Designing a minibinder against a PPOX class oxidoreductase

The target is a PPOX class F420-dependent oxidoreductase from Nitrososphaerota, or possibly one domain of it.

Target sequence: MSIKLPEKICKLIDDKNLAHFATLKKDGSPHVAPVWIDRDGDTILINTTSSRLKYKNVQNDKRVSLSIADYKDPYTWASIIGEVVELSSVDAETHIDKMSQKYLGIPKFPWKNPTESRKMIKIIPIIAKHS

Starting binder sequence: GDLVVPLTRRIARRLEEAFEAALALYREIGDADKARATAEIVEILRGAQTSGEARISPDQREVFIYIYVAYASDHDLFDE

A model of the two together, with the target as the first chain:
């Protein structure tokens, strides 16, 4: 069911690369947008807020996919088919600060909105391929 | 080559506010190179509110894209 992520894919996630995160809308049509990405072991982490379309989509349909290309070399890339297994508020605020440090070099995420709930989407990989 | 980003007036203004918040933090932590690039982008976004586009140079690109993705994705700018 869940696989171990190949080392090349772990490196793509761990490096400062953008991922394109695909989710399914209620009508079954695809939505895709770039996101910051992280992992905890083989579990893929996407941070968002509860009001975002990507979050609403995964509340309804757990099937997701990701495309990640190396920032400097677009011919080095991975494709991941995944399943959302958890939607969590716990540690989501600490995690977005970690992502801010990774991508921006800023210890605290600059755009926190206290009227919105920060969420972590946890995804297990089902199929993973890389170039 | 410059990155040319078409923007509506509303999106350009919201991005300017986002980049101003990041600029303040880059100054606070003392990252002079990122503060300079971010300040240049703030001025570009102010101009974009009239011209309808932002023209991002190669040395501004990394700061621009990571902030743009984080802010736009987090605030549904892609989906509006």
């Amino acid at each position: 069911m869940s696989i171990k992520l190949p080392e090349k894919i772990c490196k793509l996630i761990d490096d400062k690369n953008l991922a394109h995160f695909a989710t399914l809308k209620k009508d079954g049509s695809p939505h895709v947008a770039p996101v910051w990405i992280d992992r905890d072991g083989d579990t893929i982490l996407i941070n968002t807020t509860s009001s975002r379309l990507k979050y609403k989509n995964v509340q309804n349909d757990k099937r997701v996919s990701l495309s990640i290309a190396d920032y400097k070399d677009p011919y080095t890339w991975a494709s991941i088919i995944g399943e959302v297994v958890e939607l969590s508020s716990v540690d989501a605020e600490t995690h977005i600060d970690k992502m801010s440090q990774k991508y921006l070099g800023i210890p605290k995420f600059p755009w926190k909105n206290p009227t919105e709930s920060r969420k972590m989407i946890k995804i297990i990989p089902i199929i993973a391929k890389h170039s | 080559g410059d990155l040319v980003v078409p923007l509506t007036r509303r999106i350009a203004r919201r991005l300017e506010e986002a980049f101003e918040a990041a600029l303040a933090l880059y100054r606070e932590i003392g990252d002079a190179d990122k503060a300079r690039a971010t300040a240049e982008i703030v001025e570009i976004l102010r101009g974009a509110q009239t011209s309808g586009e932002a023209r991002i140079s190669p040395d501004q690109r990394e700061v621009f894209i990571y902030i743009y993705v984080a802010y736009a994705s987090d605030h549904d700018l892609f989906d509006e």

Every structure and binding outcome here is a prediction from a modeled interface, not a measurement.

1. Q: In the starting binder, our first parent, Leu25 rests on target Ile106 and Pro110, while Tyr26 touches target Leu104 and Ile106 and hydrogen-bonds to the Leu104 backbone. If Leu25Met+Tyr26Val were built, would it beat the parent? A: Probably not; it is predicted to fall far short. Met25 keeps its partners, but Val26 reaches only Ile106. Losing tyrosine's reach may be the cost, even though binder Lys34 now bonds to the Leu104 backbone.

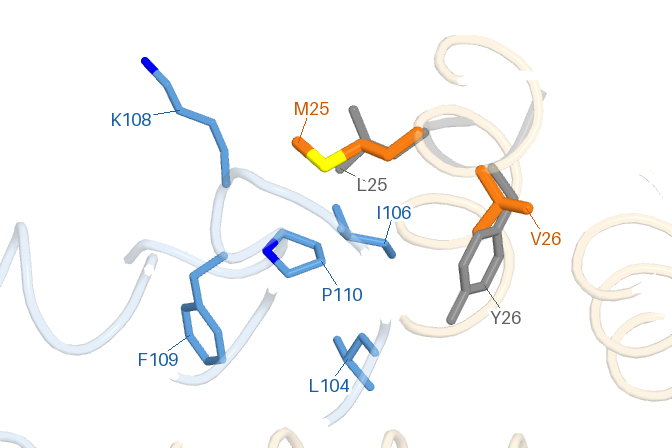
Leu25Met+Tyr26Val, with old side chains gray, new ones orange, and target residues including Leu104, Ile106 and Pro110 blue. Here and below, any dashes link polar atoms that lie close in one sampled model; the text follows the consensus of the predictions, so the two can differ.

2. Q: Binder Arg61 grazes target Tyr71, and binder Val69 sits against target Leu18, Pro34 and Val35. True or false: Arg61Phe+Val69Ala would favor binding. A: False; predicted binding is about the same, and the parent stays. Phe61 remains peripheral and Ala69 gives up Val35. That contact may be dispensable, or offset by binder Ile29 meeting target Ile106.

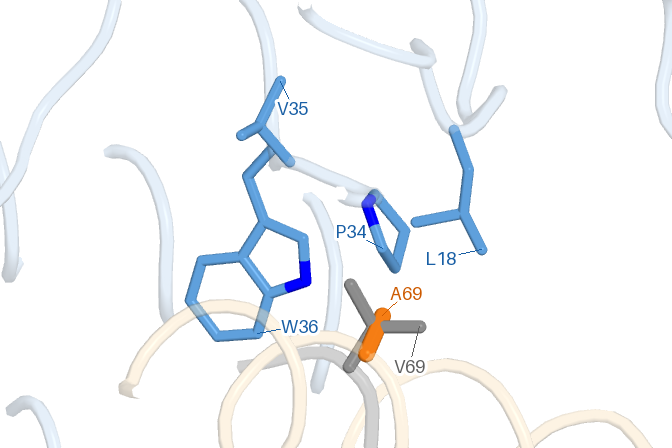
Val69Ala beside target Leu18, Pro34, Val35 and Trp36.

3. Q: Binder Leu25 lies on target Ile106 and Pro110, and binder Asp76 forms a salt bridge with target Arg52. Is Leu25Phe+Asp76Glu worse than the parent? A: No, it is computed to be equivalent, and is not kept. Phe25 holds the same contacts. Glu76 still touches Arg52 but exchanges the salt bridge for packing and a backbone hydrogen bond at target Leu53, perhaps an even trade.

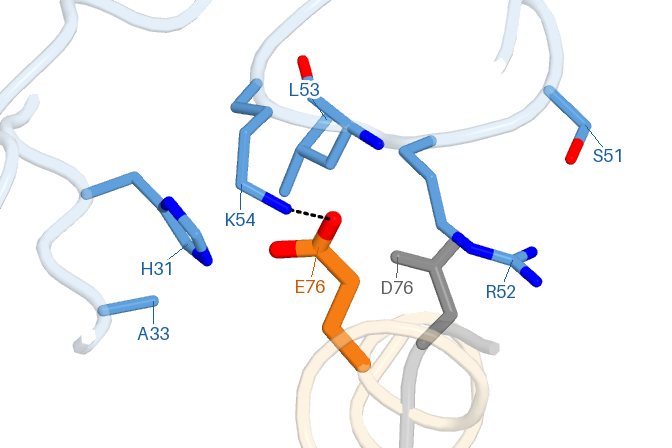
Asp76Glu beside target Arg52, Leu53 and Lys54.

4. Q: In the binder's terminal loop, Asp76 pairs with target Arg52, while Phe78 has no stable partner. Does Asp76Tyr+Phe78Val improve binding? A: No, modeled binding is on a par, so the parent remains. Neither new residue settles on the target, suggesting that this salt bridge contributes little.

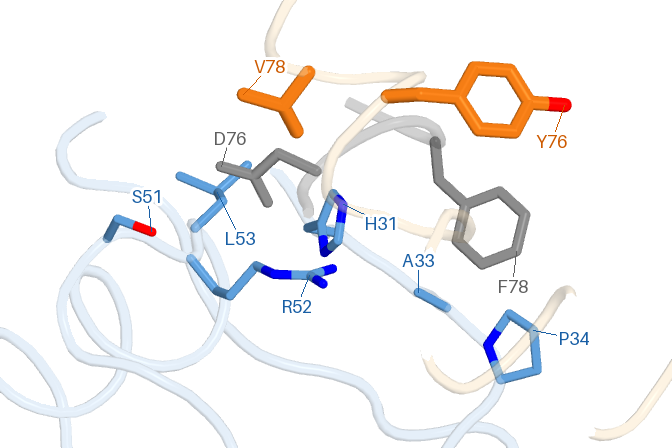
Asp76Tyr+Phe78Val with target His31, Pro34, Arg52 and Leu53.

5. Q: Binder Glu62 forms a salt bridge with target Lys16. Binder Tyr66 contacts target Lys16, Leu18 and Tyr103, bonding to the Lys16 backbone and, through its own backbone, to target Trp36. Would Glu62Tyr+Tyr66Val beat the parent? A: Probably not; predicted binding is far worse. The design cannot be placed reliably on the target, so its contacts are unknown. Removing a charge pair and a well-connected ring together plausibly unseats it.

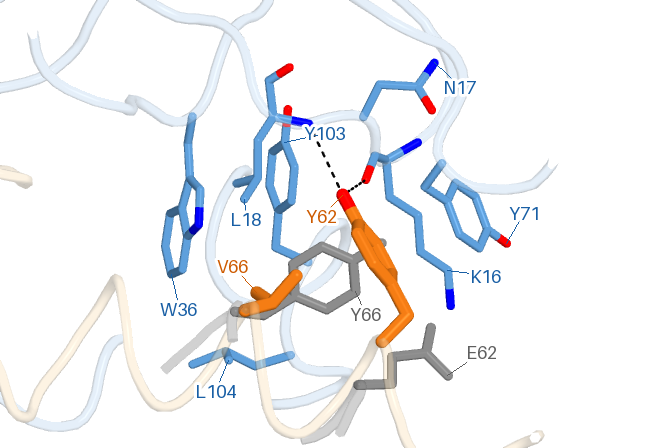
Glu62Tyr+Tyr66Val with target Lys16, Leu18, Trp36 and Tyr103.

6. Q: Binder Tyr71 leans on target Trp111, and binder His75 only brushes target Arg52 and Trp111. True or false: Tyr71Leu+His75Gln would favor binding. A: True, as predicted, and this design becomes the parent. Leu71 maintains the Trp111 contact and Gln75 hydrogen-bonds to that residue's backbone, although binder Ile29 loosens from target Pro107. The added bond may help, but either substitution could be responsible.

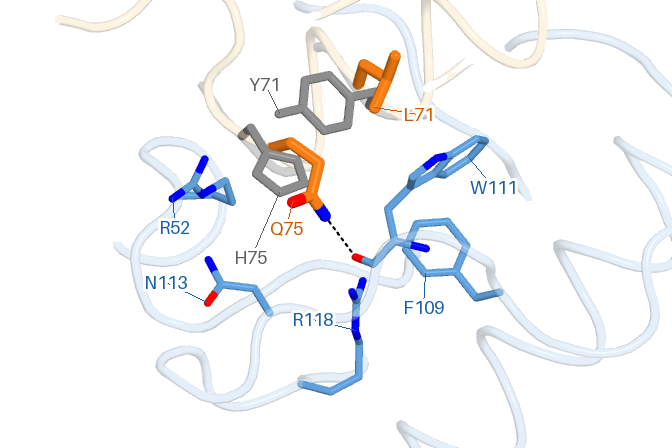
Tyr71Leu+His75Gln beside target Arg52, Phe109 and Trp111.

7. Q: Binder Ala18 meets target Trp111 through packing and a backbone hydrogen bond, while binder Ala22 skims target Ile106 and Trp111. Is Ala18Trp+Ala22Met worse than the parent? A: Yes, it is predicted to be far worse. Met22 contacts target Leu104, Ile106 and Trp111, but Trp18, though still touching Trp111, loses the hydrogen bond. The extra bulk may keep the first helix from seating closely.

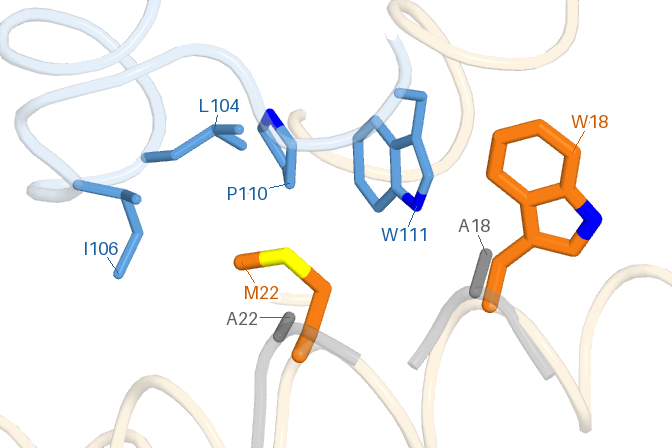
Ala18Trp+Ala22Met beside target Leu104, Ile106, Pro110 and Trp111.

8. Q: Binder Tyr66 engages target Lys16, Leu18, Trp36 and Tyr103, and binder Gln75 bonds to the target's Trp111 backbone. Does Tyr66Arg+Gln75His improve binding? A: No, computed binding declines. Arg66 keeps the Lys16 backbone bond and reaches target Tyr71, but loses Leu18, Trp36 and Tyr103. His75 trades the glutamine's bond for contact with target Phe109. Lost aromatic packing and a positive charge beside Lys16 are likely penalties.

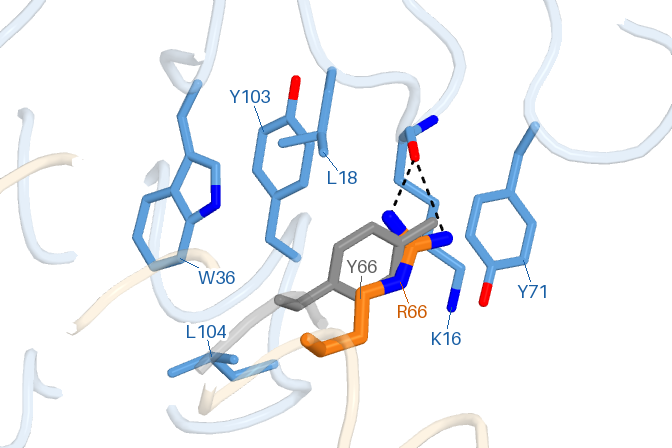
Tyr66Arg among target Lys16, Leu18, Trp36, Tyr71 and Tyr103.

9. Q: Binder Ala37, on the second helix, makes no lasting target contact, while binder Gln75 bonds to target Trp111. Would Ala37Lys+Gln75His beat the parent? A: Probably not; they are expected to be even, and the parent stays. Lys37 finds no partner, and His75 bonds through its backbone to target Arg52 instead. The glutamine's hydrogen bond therefore seems replaceable, which points to Arg66 as the trouble in design 8.

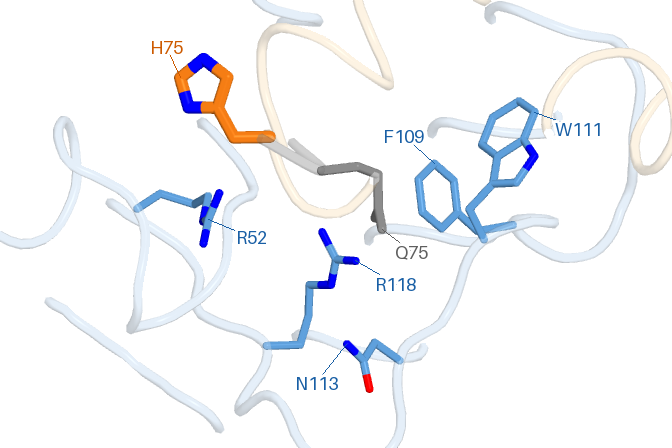
Gln75His beside target Arg52, Phe109 and Trp111.

10. Q: Binder Ile29 lightly touches target Gly105 and Pro107, binder Arg61 grazes target Tyr71, and binder Leu71 rests on target Trp111. True or false: Ile29Trp+Arg61Met+Leu71Phe would favor binding. A: False; it is predicted to disfavor binding. Trp29 lies against Pro107, Met61 stays marginal, and Phe71 retains Trp111. These contacts do not explain the decline.

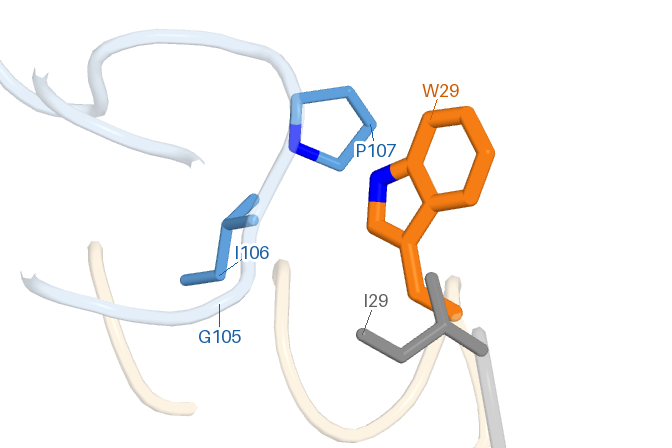
Ile29Trp beside target Gly105, Ile106 and Pro107.

11. Q: Binder Thr38 has no regular partner, Tyr66 occupies the target patch around Lys16, and Gln75 bonds to target Trp111. Is Thr38Val+Tyr66Arg+Gln75His worse than the parent? A: Yes, modeled binding is weaker. Val38 stays out of contact and His75 touches Trp111 without the bond. As in design 8, Arg66 puts like charges together and binder Val69 loses target Val35, strengthening the case against arginine here.

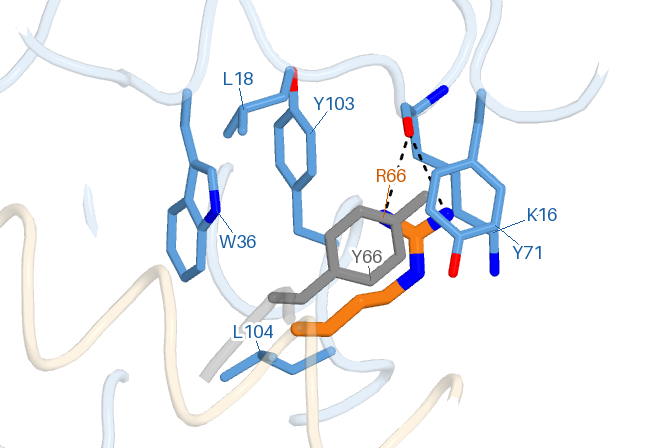
Tyr66Arg with target Lys16, Leu18, Tyr71 and Tyr103.

12. Q: Binder Ala22 skims target Ile106 and Trp111, while binder Ser73 hydrogen-bonds to the target's Lys54 and Pro34 backbone. Does Ala22Thr+Ser73Arg improve binding? A: No, predicted binding drops sharply. Thr22 presses on Trp111. Arg73 finds target Val35, Asn47 and Arg52, but abandons the serine's bonds and sits near the target's positive Lys54 and Arg118. Repulsion is a plausible cause, though crowding by Thr22 may contribute.

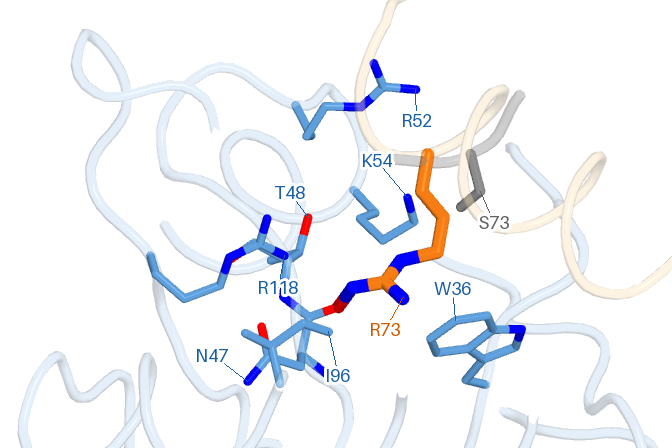
Ser73Arg among target Asn47, Arg52, Lys54 and Arg118.

13. Q: Binder Ala22 borders target Ile106 and Trp111, Arg61 brushes target Tyr71, and Gln75 bonds to target Trp111. Would Ala22Trp+Arg61Leu+Gln75Leu beat the parent? A: Probably not; it is expected to fall far short. Trp22 contacts target Leu104, Phe109, Pro110 and Trp111, Leu61 stays marginal, and Leu75 touches Trp111 without bonding. Meanwhile binder Ile67 and Ala70 lose Trp111, and binder Ala18 loses its bond to it. The large ring seems to disrupt the fit around that tryptophan.

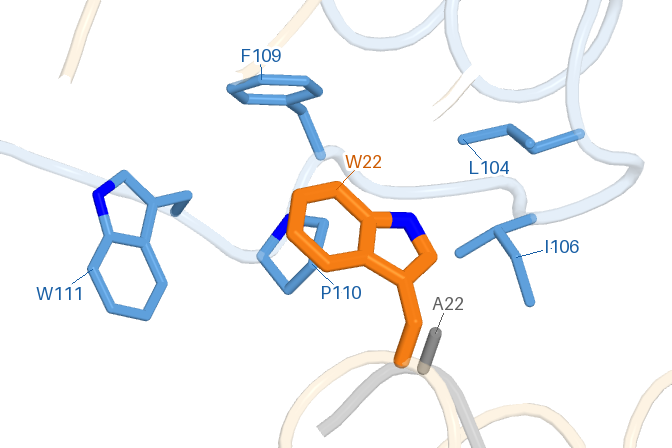
Ala22Trp beside target Leu104, Phe109, Pro110 and Trp111.

14. Q: Binder Ala21 scarcely reaches target Trp111, binder Leu71 rests on it, and binder Ala70 touches both it and target Trp36. True or false: Ala21Ile+Ala70Gly+Leu71Tyr would favor binding. A: True; computed binding improves, making this the parent. Ile21 covers target Pro110 and Trp111, Gly70 keeps only faint contacts, and the restored Tyr71 holds Trp111. Binder Asp74 also gains target Phe109. Added hydrophobic packing may explain the gain, but no substitution is tested alone.

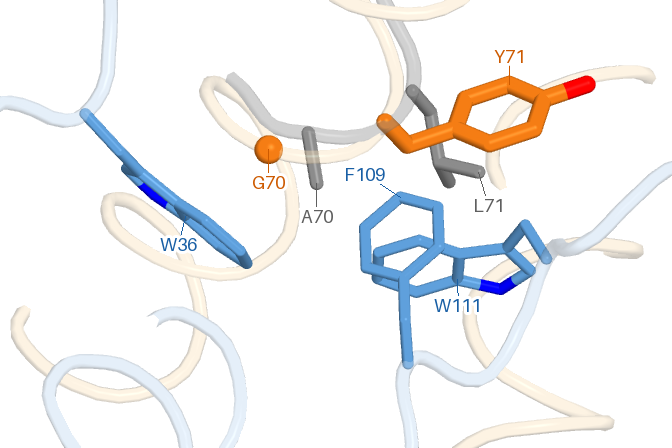
Ala70Gly+Leu71Tyr beside target Trp36, Phe109 and Trp111.

15. Q: Binder Glu43 has no consistent target contact, and binder Ile65 only just reaches target Leu18. Is Glu43Val+Ile65Thr worse than the parent? A: No, it is predicted to be better, and both substitutions are kept. Val43 remains off the interface, while Thr65 settles against target Tyr71. That contact is a plausible reason, although an indirect effect of Val43 cannot be excluded.

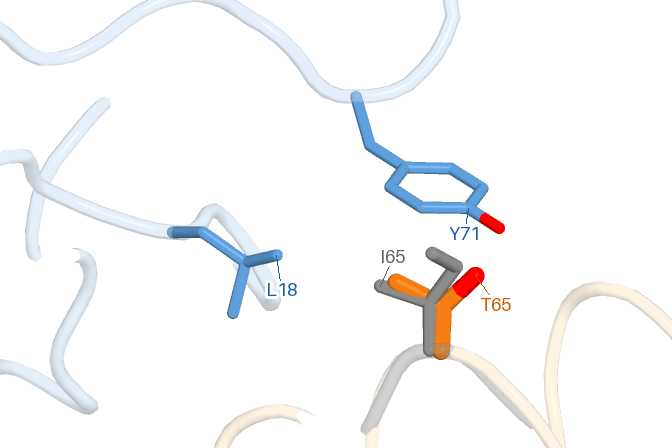
Ile65Thr with target Leu18 and Tyr71.

16. Q: Binder Ala18 touches and bonds to target Trp111, while binder Val69 fits against target Leu18, Pro34 and Val35. Does Ala18Trp+Val69Trp improve binding? A: No, modeled binding declines. Trp18 keeps both interactions this time, but Trp69 shifts to target Asn17, Leu18 and Tyr71. Binder Tyr66 loses target Leu18, binder Tyr71 loses target Trp111, and binder Ser73 loses its bond to target Pro34. The added bulk probably displaces the third helix.

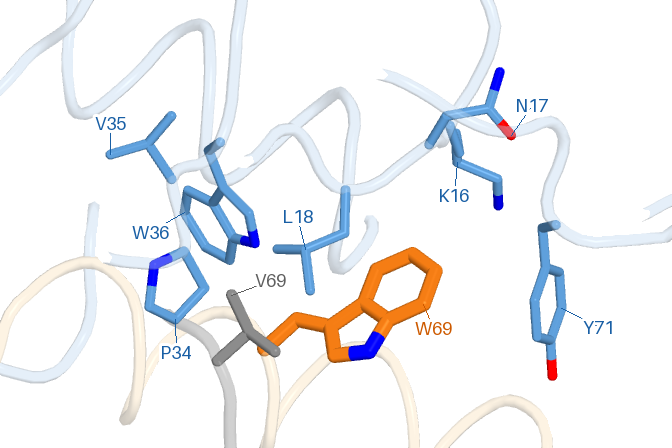
Val69Trp among target Asn17, Leu18, Pro34, Val35 and Tyr71.

The best overall is design 15, predicted to bind far better than the start. Its net substitutions are Ala21Ile+Glu43Val+Ile65Thr+Ala70Gly+His75Gln.

Final binder sequence: GDLVVPLTRRIARRLEEAFEIALALYREIGDADKARATAEIVVILRGAQTSGEARISPDQREVFTYIYVGYASDQDLFDE

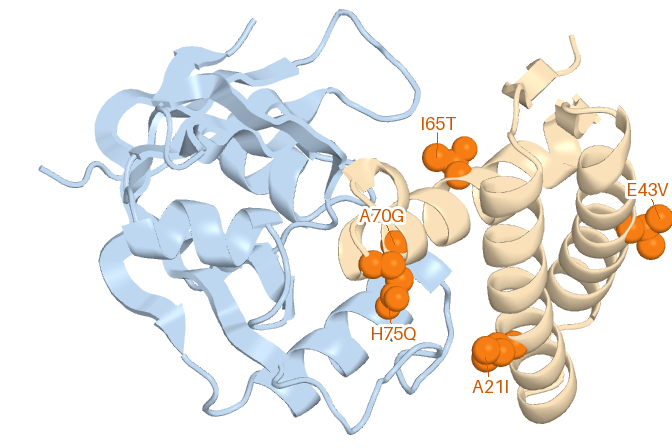
The final complex, with the target pale blue, the binder pale orange, and side chains that differ from the start as orange spheres.

What does this target want from a binder? The predictions favor a snug, largely nonpolar surround for target Trp111, built from binder Ala18, Ile21, Ile67 and Tyr71, with small residues at 22 and 70. Along the first helix, they favor a hydrophobic side chain at binder position 25, either leucine or phenylalanine, and a tyrosine at 26 that reaches the target's Leu104 backbone.

On the third helix, they favor binder Thr65 against target Tyr71, aromatic Tyr66 beside target Lys16 and Leu18, and a compact valine or alanine at 69. The target's positive patch of Arg52, Lys54 and Arg118 suits the binder's small polar Ser73 and acidic Asp74, while binder positions 75 and 76 appear more forgiving.

The predictions disfavor designs that shrink binder Tyr26 or Tyr66 to valine, put arginine at 66 or 73, enlarge Ala22, or place tryptophan at 18 or 69. Because substitutions always come in combination, each preference is an inference, but added bulk repeatedly wins new contacts at the expense of existing ones.